The binder covered a largely helical surface of a HEPN domain-containing protein from Micrococcaceae, where alanines, leucines and other nonpolar side chains lay among polar and charged ones, with loops alongside.

Target sequence: MINILRSSSPWGDSSVVQSGIALEALGYLIDVNKNDGTSLNRRKQMNFKPGLRVILADMKIHPLVDVDDWIERADAAYMSAKHPDRAALDSLEVLNTLRENLLVLRFWVALELGAKPKSLMAGLETDRLGSEFVPVE

Starting design, an 86-residue minibinder: SSERLERVFRRFLRRLSAFGSADLSPEERRRFVEDFRRRYREAGGEVSPLLERFIRRLARSPISELLRHDVILDLFIEALVAIERE

Backbone model:
Amino acid sequence: MINILRSSSPWGDSSVVQSGIALEALGYLIDVNKNDGTSLNRRKQMNFKPGLRVILADMKIHPLVDVDDWIERADAAYMSAKHPDRAALDSLEVLNTLRENLLVLRFWVALELGAKPKSLMAGLETDRLGSEFVPVE
Amino acid sequence: SSERLERVFRRFLRRLSAFGSADLSPEERRRFVEDFRRRYREAGGEVSPLLERFIRRLARSPISELLRHDVILDLFIEALVAIERE
């Protein structure tokens, strides 16, 4: 399970848009299948931020330092990438947001495949101590 | 090799995603899983009880619609490859 957090998969070329679309779809499907759509808006659509909260609630654990901060940054990065007429965000902030998007998705996938929460949390702590890939402030 | 096993799993996931939200009958699910088991063995893999549980869960899961997103599909392949190396 620890290898899933440090995999050298072809994900290196993944964009904020691709991870954002995945997060959006995931939040919607979790809500519809497990929560009877109670987080959908009046048009039966999932807004991005509520969708992220649905994902985190379903996982019960998460790999993030600051959930609320991630939600705001992920939304901003996704909306910026979808609407090219908006001001560009800082490249390092976008890269860090992408890493967190993928980390959340990896955690969810691992839990769906039956990984134990305690094993994932232990693996995350090992990776943080042994792997520093991008400057973090 | 790991690459041959990955191709078999990718084929399985892509075929599963093609059904989308349409429900497979119990018989269709069994044949779908059996086809995966046959191809996986032909590629040199061993279908462990853990792997068997995973592919059965995927074949019944509403998450098959998610597999249409390459991001999700690649994450499942990544996770399975990591599990098989352990």

All structures and outcomes here were computed rather than measured, so real binding may differ.

## Design 1: R57M+P62T+A79W

R57M+P62T+A79W seemed to hurt predicted binding relative to the start. The binder's R57 had hydrogen-bonded to the backbone of target E112, and its P62 had rested on target N33; neither replacement held a contact. On binder helix 5, A79 had touched target I4, whereas W79 met target L29 in a different binding arrangement. The bulky ring may have encouraged that move, and the start remained the running best.

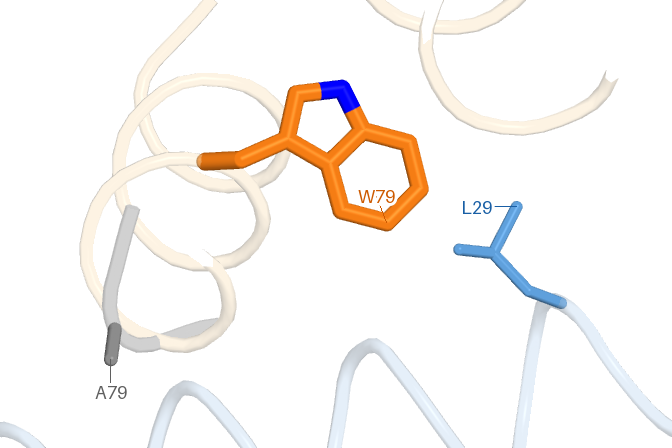
A79W near target L29, with the old binder laid onto the new pose, the old side chain in gray, the new one in orange and the target in blue. The close-ups each come from a single predicted structure, whose polar contacts are dashed; only those that persist from model to model count as bonds in the text.

## Design 2: R57W+L75W

Upon R57W+L75W, the complex was predicted to form far less readily. Binder L75 had nestled against target W11, L105 and R106, while binder R57 bonded to the target backbone. The variant could not be placed reliably, so crowding by tryptophan at 75 was only a plausible explanation.

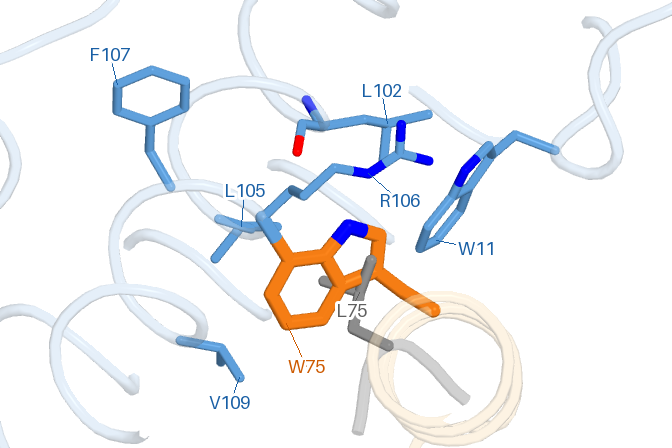
L75W with target W11, L105, R106 and V109.

## Design 3: F54M+E78I

The modelled interaction of the F54M+E78I variant lost much strength against the running best. Binder F54 had leaned on target L113, and binder E78 had made a hydrogen bond to target S7 and a salt bridge with target R106. Isoleucine could supply neither polar link, which may be partly why no dependable arrangement emerged.

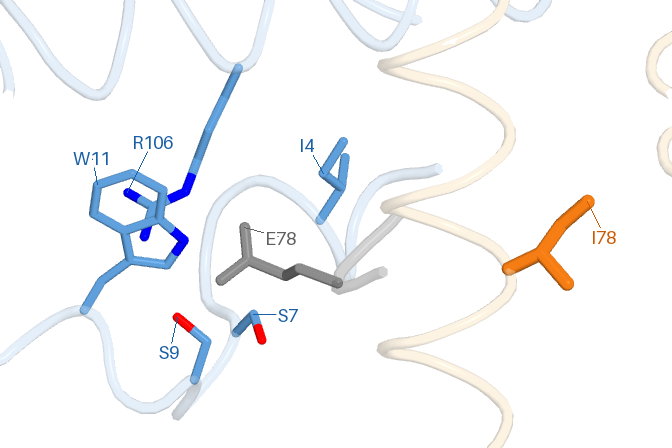
E78I laid onto the earlier pose, beside target S7 and R106.

## Design 4: V71K+E86A

V71K+E86A appeared to hurt predicted binding badly, leaving the binder's position uncertain. Its V71 had sat among target W11, Q18 and A22, where a lysine's charge would probably be costly to bury. Binder E86 had hydrogen-bonded to the backbone of target M1, something an alanine side chain cannot do.

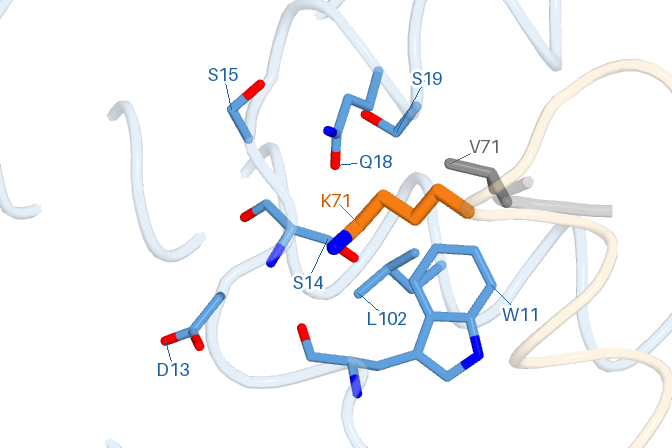
V71K laid onto the earlier pose, among target W11, Q18, S19 and L102.

## Design 5: R57F+A82R

With R57F+A82R, the complex was expected to form less readily. Binder F57 only grazed target E112, lacking the arginine's hydrogen-bond donors, and binder R82 gave up the contact alanine had made with target N3. The binder also shifted, and its F76 came away from target W108.

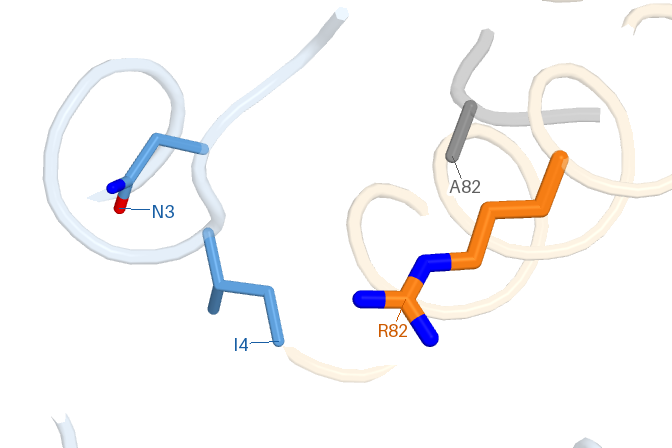
A82R with target N3 and I4.

## Design 6: I72K+F76D

The I72K+F76D variant made a far weaker computed interaction than the running best. Binder I72 had covered target A22, and binder F76 had lain against target W108, V109 and L113. Both changes offered charges to nonpolar partners, a likely reason that the prediction found no trustworthy placement.

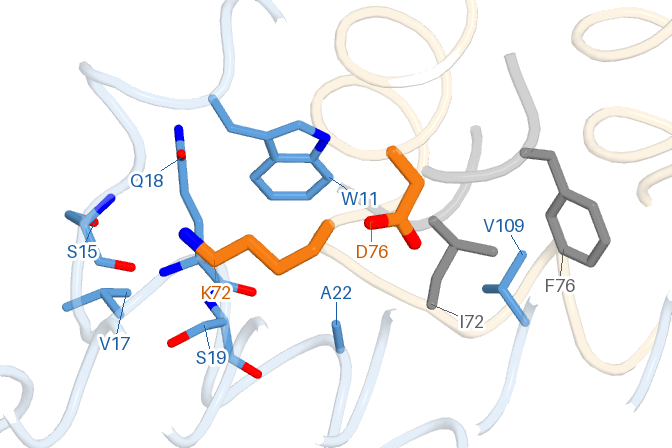
F76D and I72K laid onto the earlier pose, with target W11, Q18, A22 and V109.

## Design 7: F54Y+I72H

F54Y+I72H seemed to do great harm to predicted binding. Binder F54 and I72 had made nonpolar contacts with target L113 and A22, respectively. The added hydroxyl and the imidazole may have lacked hydrogen-bond partners there, but the variant's position was too uncertain to tell.

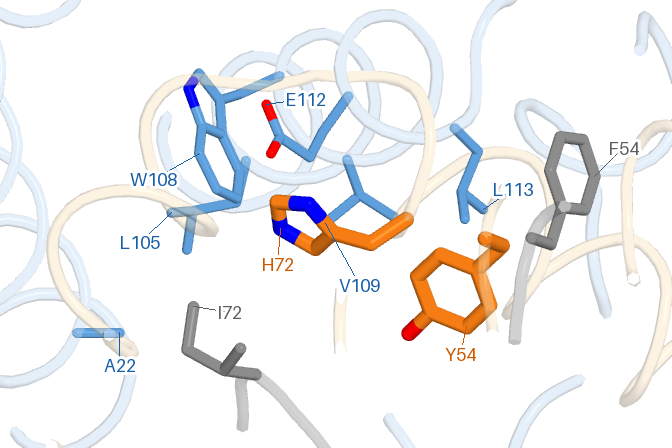
F54Y and I72H laid onto the earlier pose, with target A22, W108 and L113.

## Design 8: L75F+E78R+A82K

Upon L75F+E78R+A82K, the modelled complex formed much less readily, with no reliable geometry. An aromatic ring replaced the binder leucine beside target W11, L105 and R106, and a long lysine replaced the alanine next to target N3. E78R put a positive charge where the salt-bridge partner of target R106 had been, so both repulsion and crowding were possible.

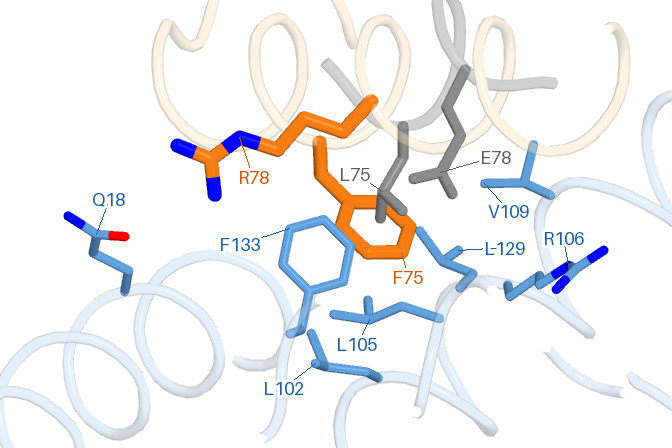
L75F and E78R with target L102, L105, R106 and V109.

## Design 9: E65V+L75D

The predicted interaction of the E65V+L75D variant lost strength against the running best. Binder D75 formed a salt bridge with target R106 but gave up leucine's contacts with target W11 and L105, and binder V65 lost the glutamate's contact with target L29. As the binder shifted, its F12 and F19 reached the target while its F54, P62 and L66 each lost a contact. The new charge pair apparently did not make up for these losses.

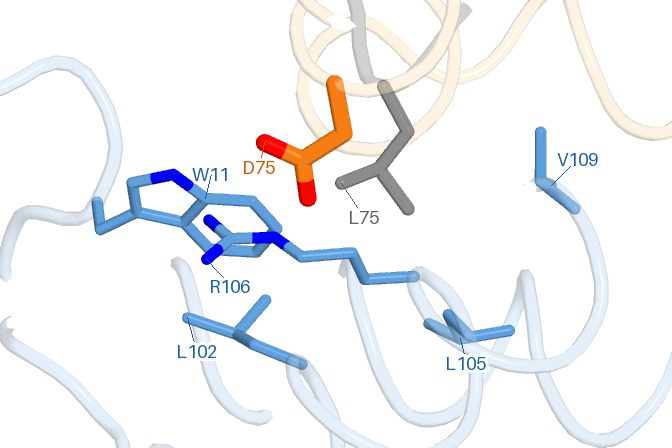
L75D with target W11, L105 and R106.

## Design 10: R56D+V71L+L75I

R56D+V71L+L75I seemed not to matter for predicted binding, and the start stayed the running best. Binder position 71 traded target W11, Q18 and A22 for S19 and L102. Binder I75 kept target L105 and R106 and exchanged W11 for V109, while binder position 56 had no lasting contact either way. Swaps among aliphatic side chains thus looked tolerable at 71 and 75.

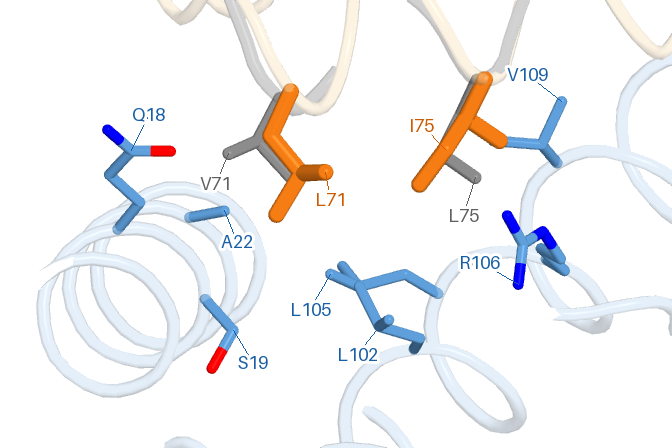
V71L and L75I with target S19, L102, L105, R106 and V109.

## Design 11: I72L+L75I+A79Q

Upon I72L+L75I+A79Q, the complex was predicted to form more readily, and this became the running best. Binder L72 stayed on target A22, binder I75 again met target L105, R106 and V109, and binder position 79 moved from target I4 to V109 and L113. The binder shifted, parting its F76 from target W108. Glutamine's longer reach may have helped cover the target helix, although no change was tested alone.

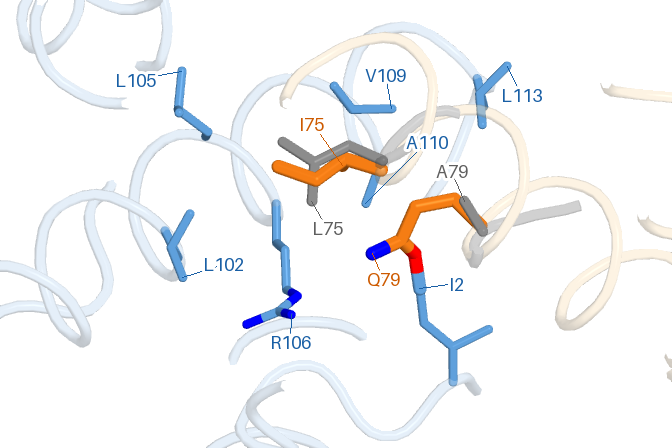
L75I and A79Q with target L105, R106, V109 and L113.

## Design 12: A18V+V71L

The modelled interaction of the A18V+V71L variant gained strength over the running best, and both changes were carried forward. Binder V71 had by now touched only target Q18, whereas the longer leucine reached target S19, L102 and L105. Binder position 18 held no contact before or after, yet a shift brought helix 1 in: its V8 met target L113, and its R11 and F12 engaged target E112. Binder F54, R57 and I83 lost their contacts with those same target residues. V71L had been part of a neutral set in design 10, so any benefit may have depended on the accompanying residues.

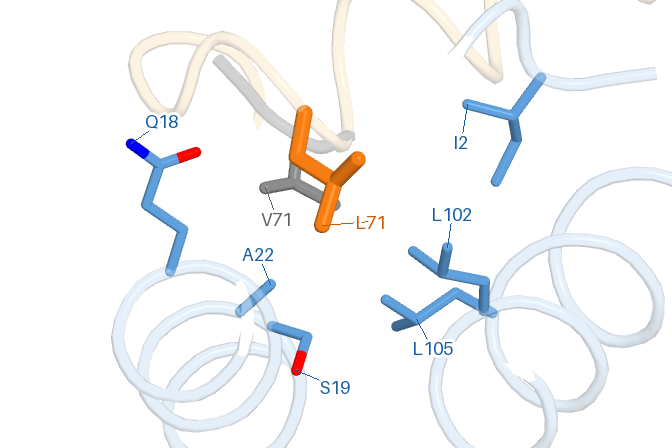
V71L with target Q18, S19, L102 and L105.

## Design 13: F19Y+E78S

F19Y+E78S seemed to hurt predicted binding severely and was dropped. Binder F19 had rested on target N33, and binder E78 had hydrogen-bonded to the backbone of target I2 and N3; neither replacement kept a contact, serine perhaps being too short. The binder moved, regaining contacts through F54 and P62 but losing those just made by V8, R11 and F12.

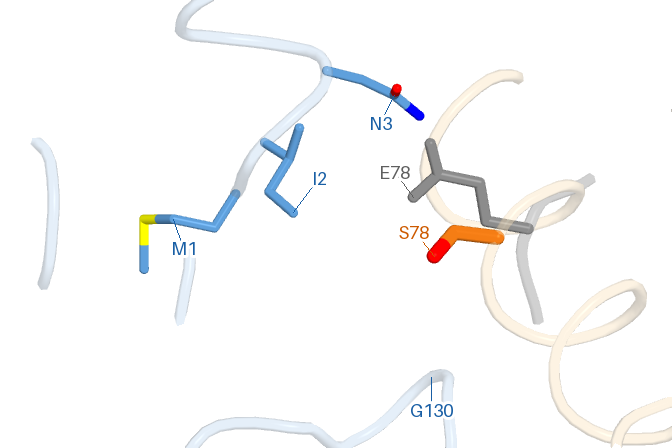
E78S with target M1, I2 and N3.

## Design 14: A43R+L72A

With A43R+L72A, the complex was expected to form more readily, giving a new running best. Binder A72 gave up leucine's contacts with target A22 and L105, and binder position 43 had no regular partner in either form. Binder H69 gained target I21, while binder L71 and E78 stopped nestling against target L105 and I2, respectively. These contacts did not readily explain the gain.

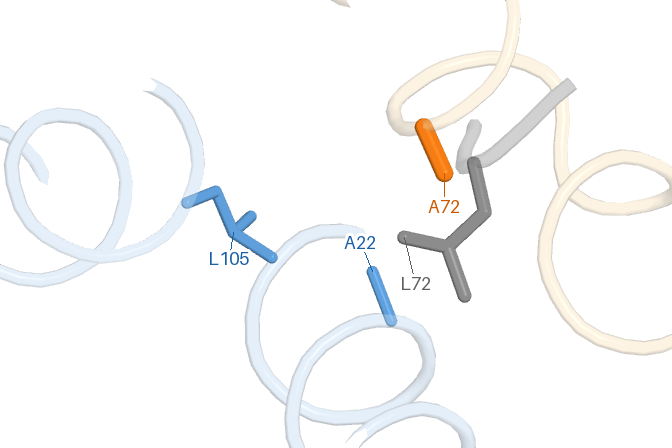
L72A with target A22 and L105.

## Design 15: R11H

The computed interaction of the R11H variant gained strength over the running best, and the change was kept. Binder R11 had hydrogen-bonded to the backbone of target E112, whereas histidine lay against target L113 and G114. Binder R15 also settled on target E112, and binder L71 on target Q18. This gain belonged to a single change, perhaps because a compact ring suited the end of the target helix better than a long, flexible arginine.

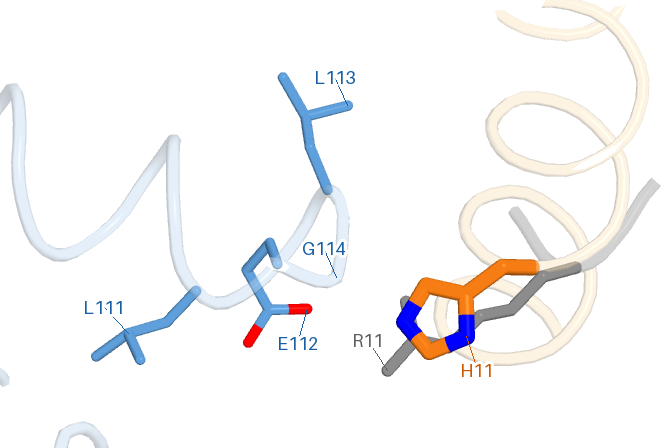
R11H with target E112, L113 and G114.

## Design 16: F76A+E86F

F76A+E86F appeared to hurt predicted binding greatly and was not kept. Binder F76 had covered target V109 and L113, but alanine merely brushed V109. Binder position 86 lost a faint contact with target M1, and binder H69 left target I21. Removing the ring from a nonpolar patch was the likelier cause, though the two changes were not separated.

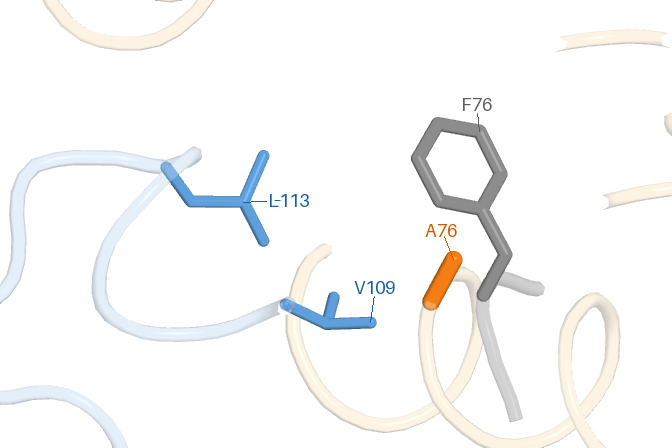
F76A with target V109 and L113.

## The overall best and what the target wanted

Design 15 was the overall best, with a confidently modelled interface and far better predicted binding than the start. Relative to the start, it carried R11H+A18V+A43R+V71L+I72A+L75I+A79Q.

Final sequence: SSERLERVFRHFLRRLSVFGSADLSPEERRRFVEDFRRRYRERGGEVSPLLERFIRRLARSPISELLRHDLALDIFIEQLVAIERE

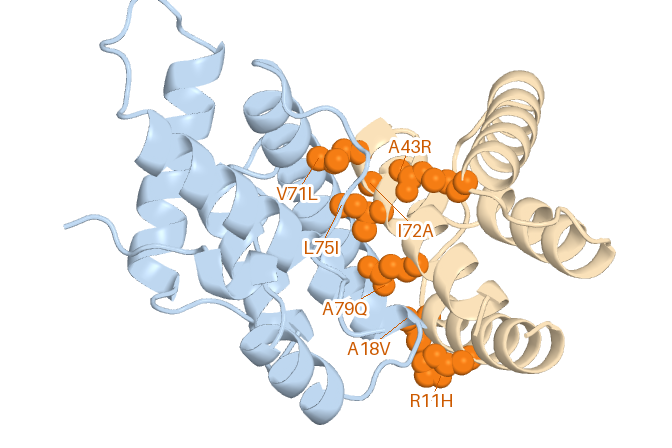
The whole final complex, with the target in pale blue, the binder in pale orange and the side chains that differ from the start as orange spheres.

The predictions favored a nonpolar core on binder helix 5: leucine at 71 against target Q18, S19 and L102, isoleucine at 75 against target L105, R106 and V109, and phenylalanine at 76 over target V109 and L113, with binder L80 also on L113. Alanine sufficed at 72. Polar links flanked this core, with binder E78 pairing with target R106 and binder Q79 hydrogen-bonding to the backbone of target R106 and A110.

Around it, the favored design covered target E112 to G114 with V8, H11, F12 and R15 of helix 1, the last forming a salt bridge with E112. Binder F19 lay over target L29, N33 and K34, while I63 and L66 on binder helix 4 supplied aliphatic cover for target W108, A25, L26 and L29.

The predictions disfavored designs with a charge at binder positions 71, 72, 75 or 76, histidine at 72, an aromatic ring at 75, alanine at 76, or any tested replacement of E78. Each of those came with other changes, so they pointed to likely hazards without isolating a cause.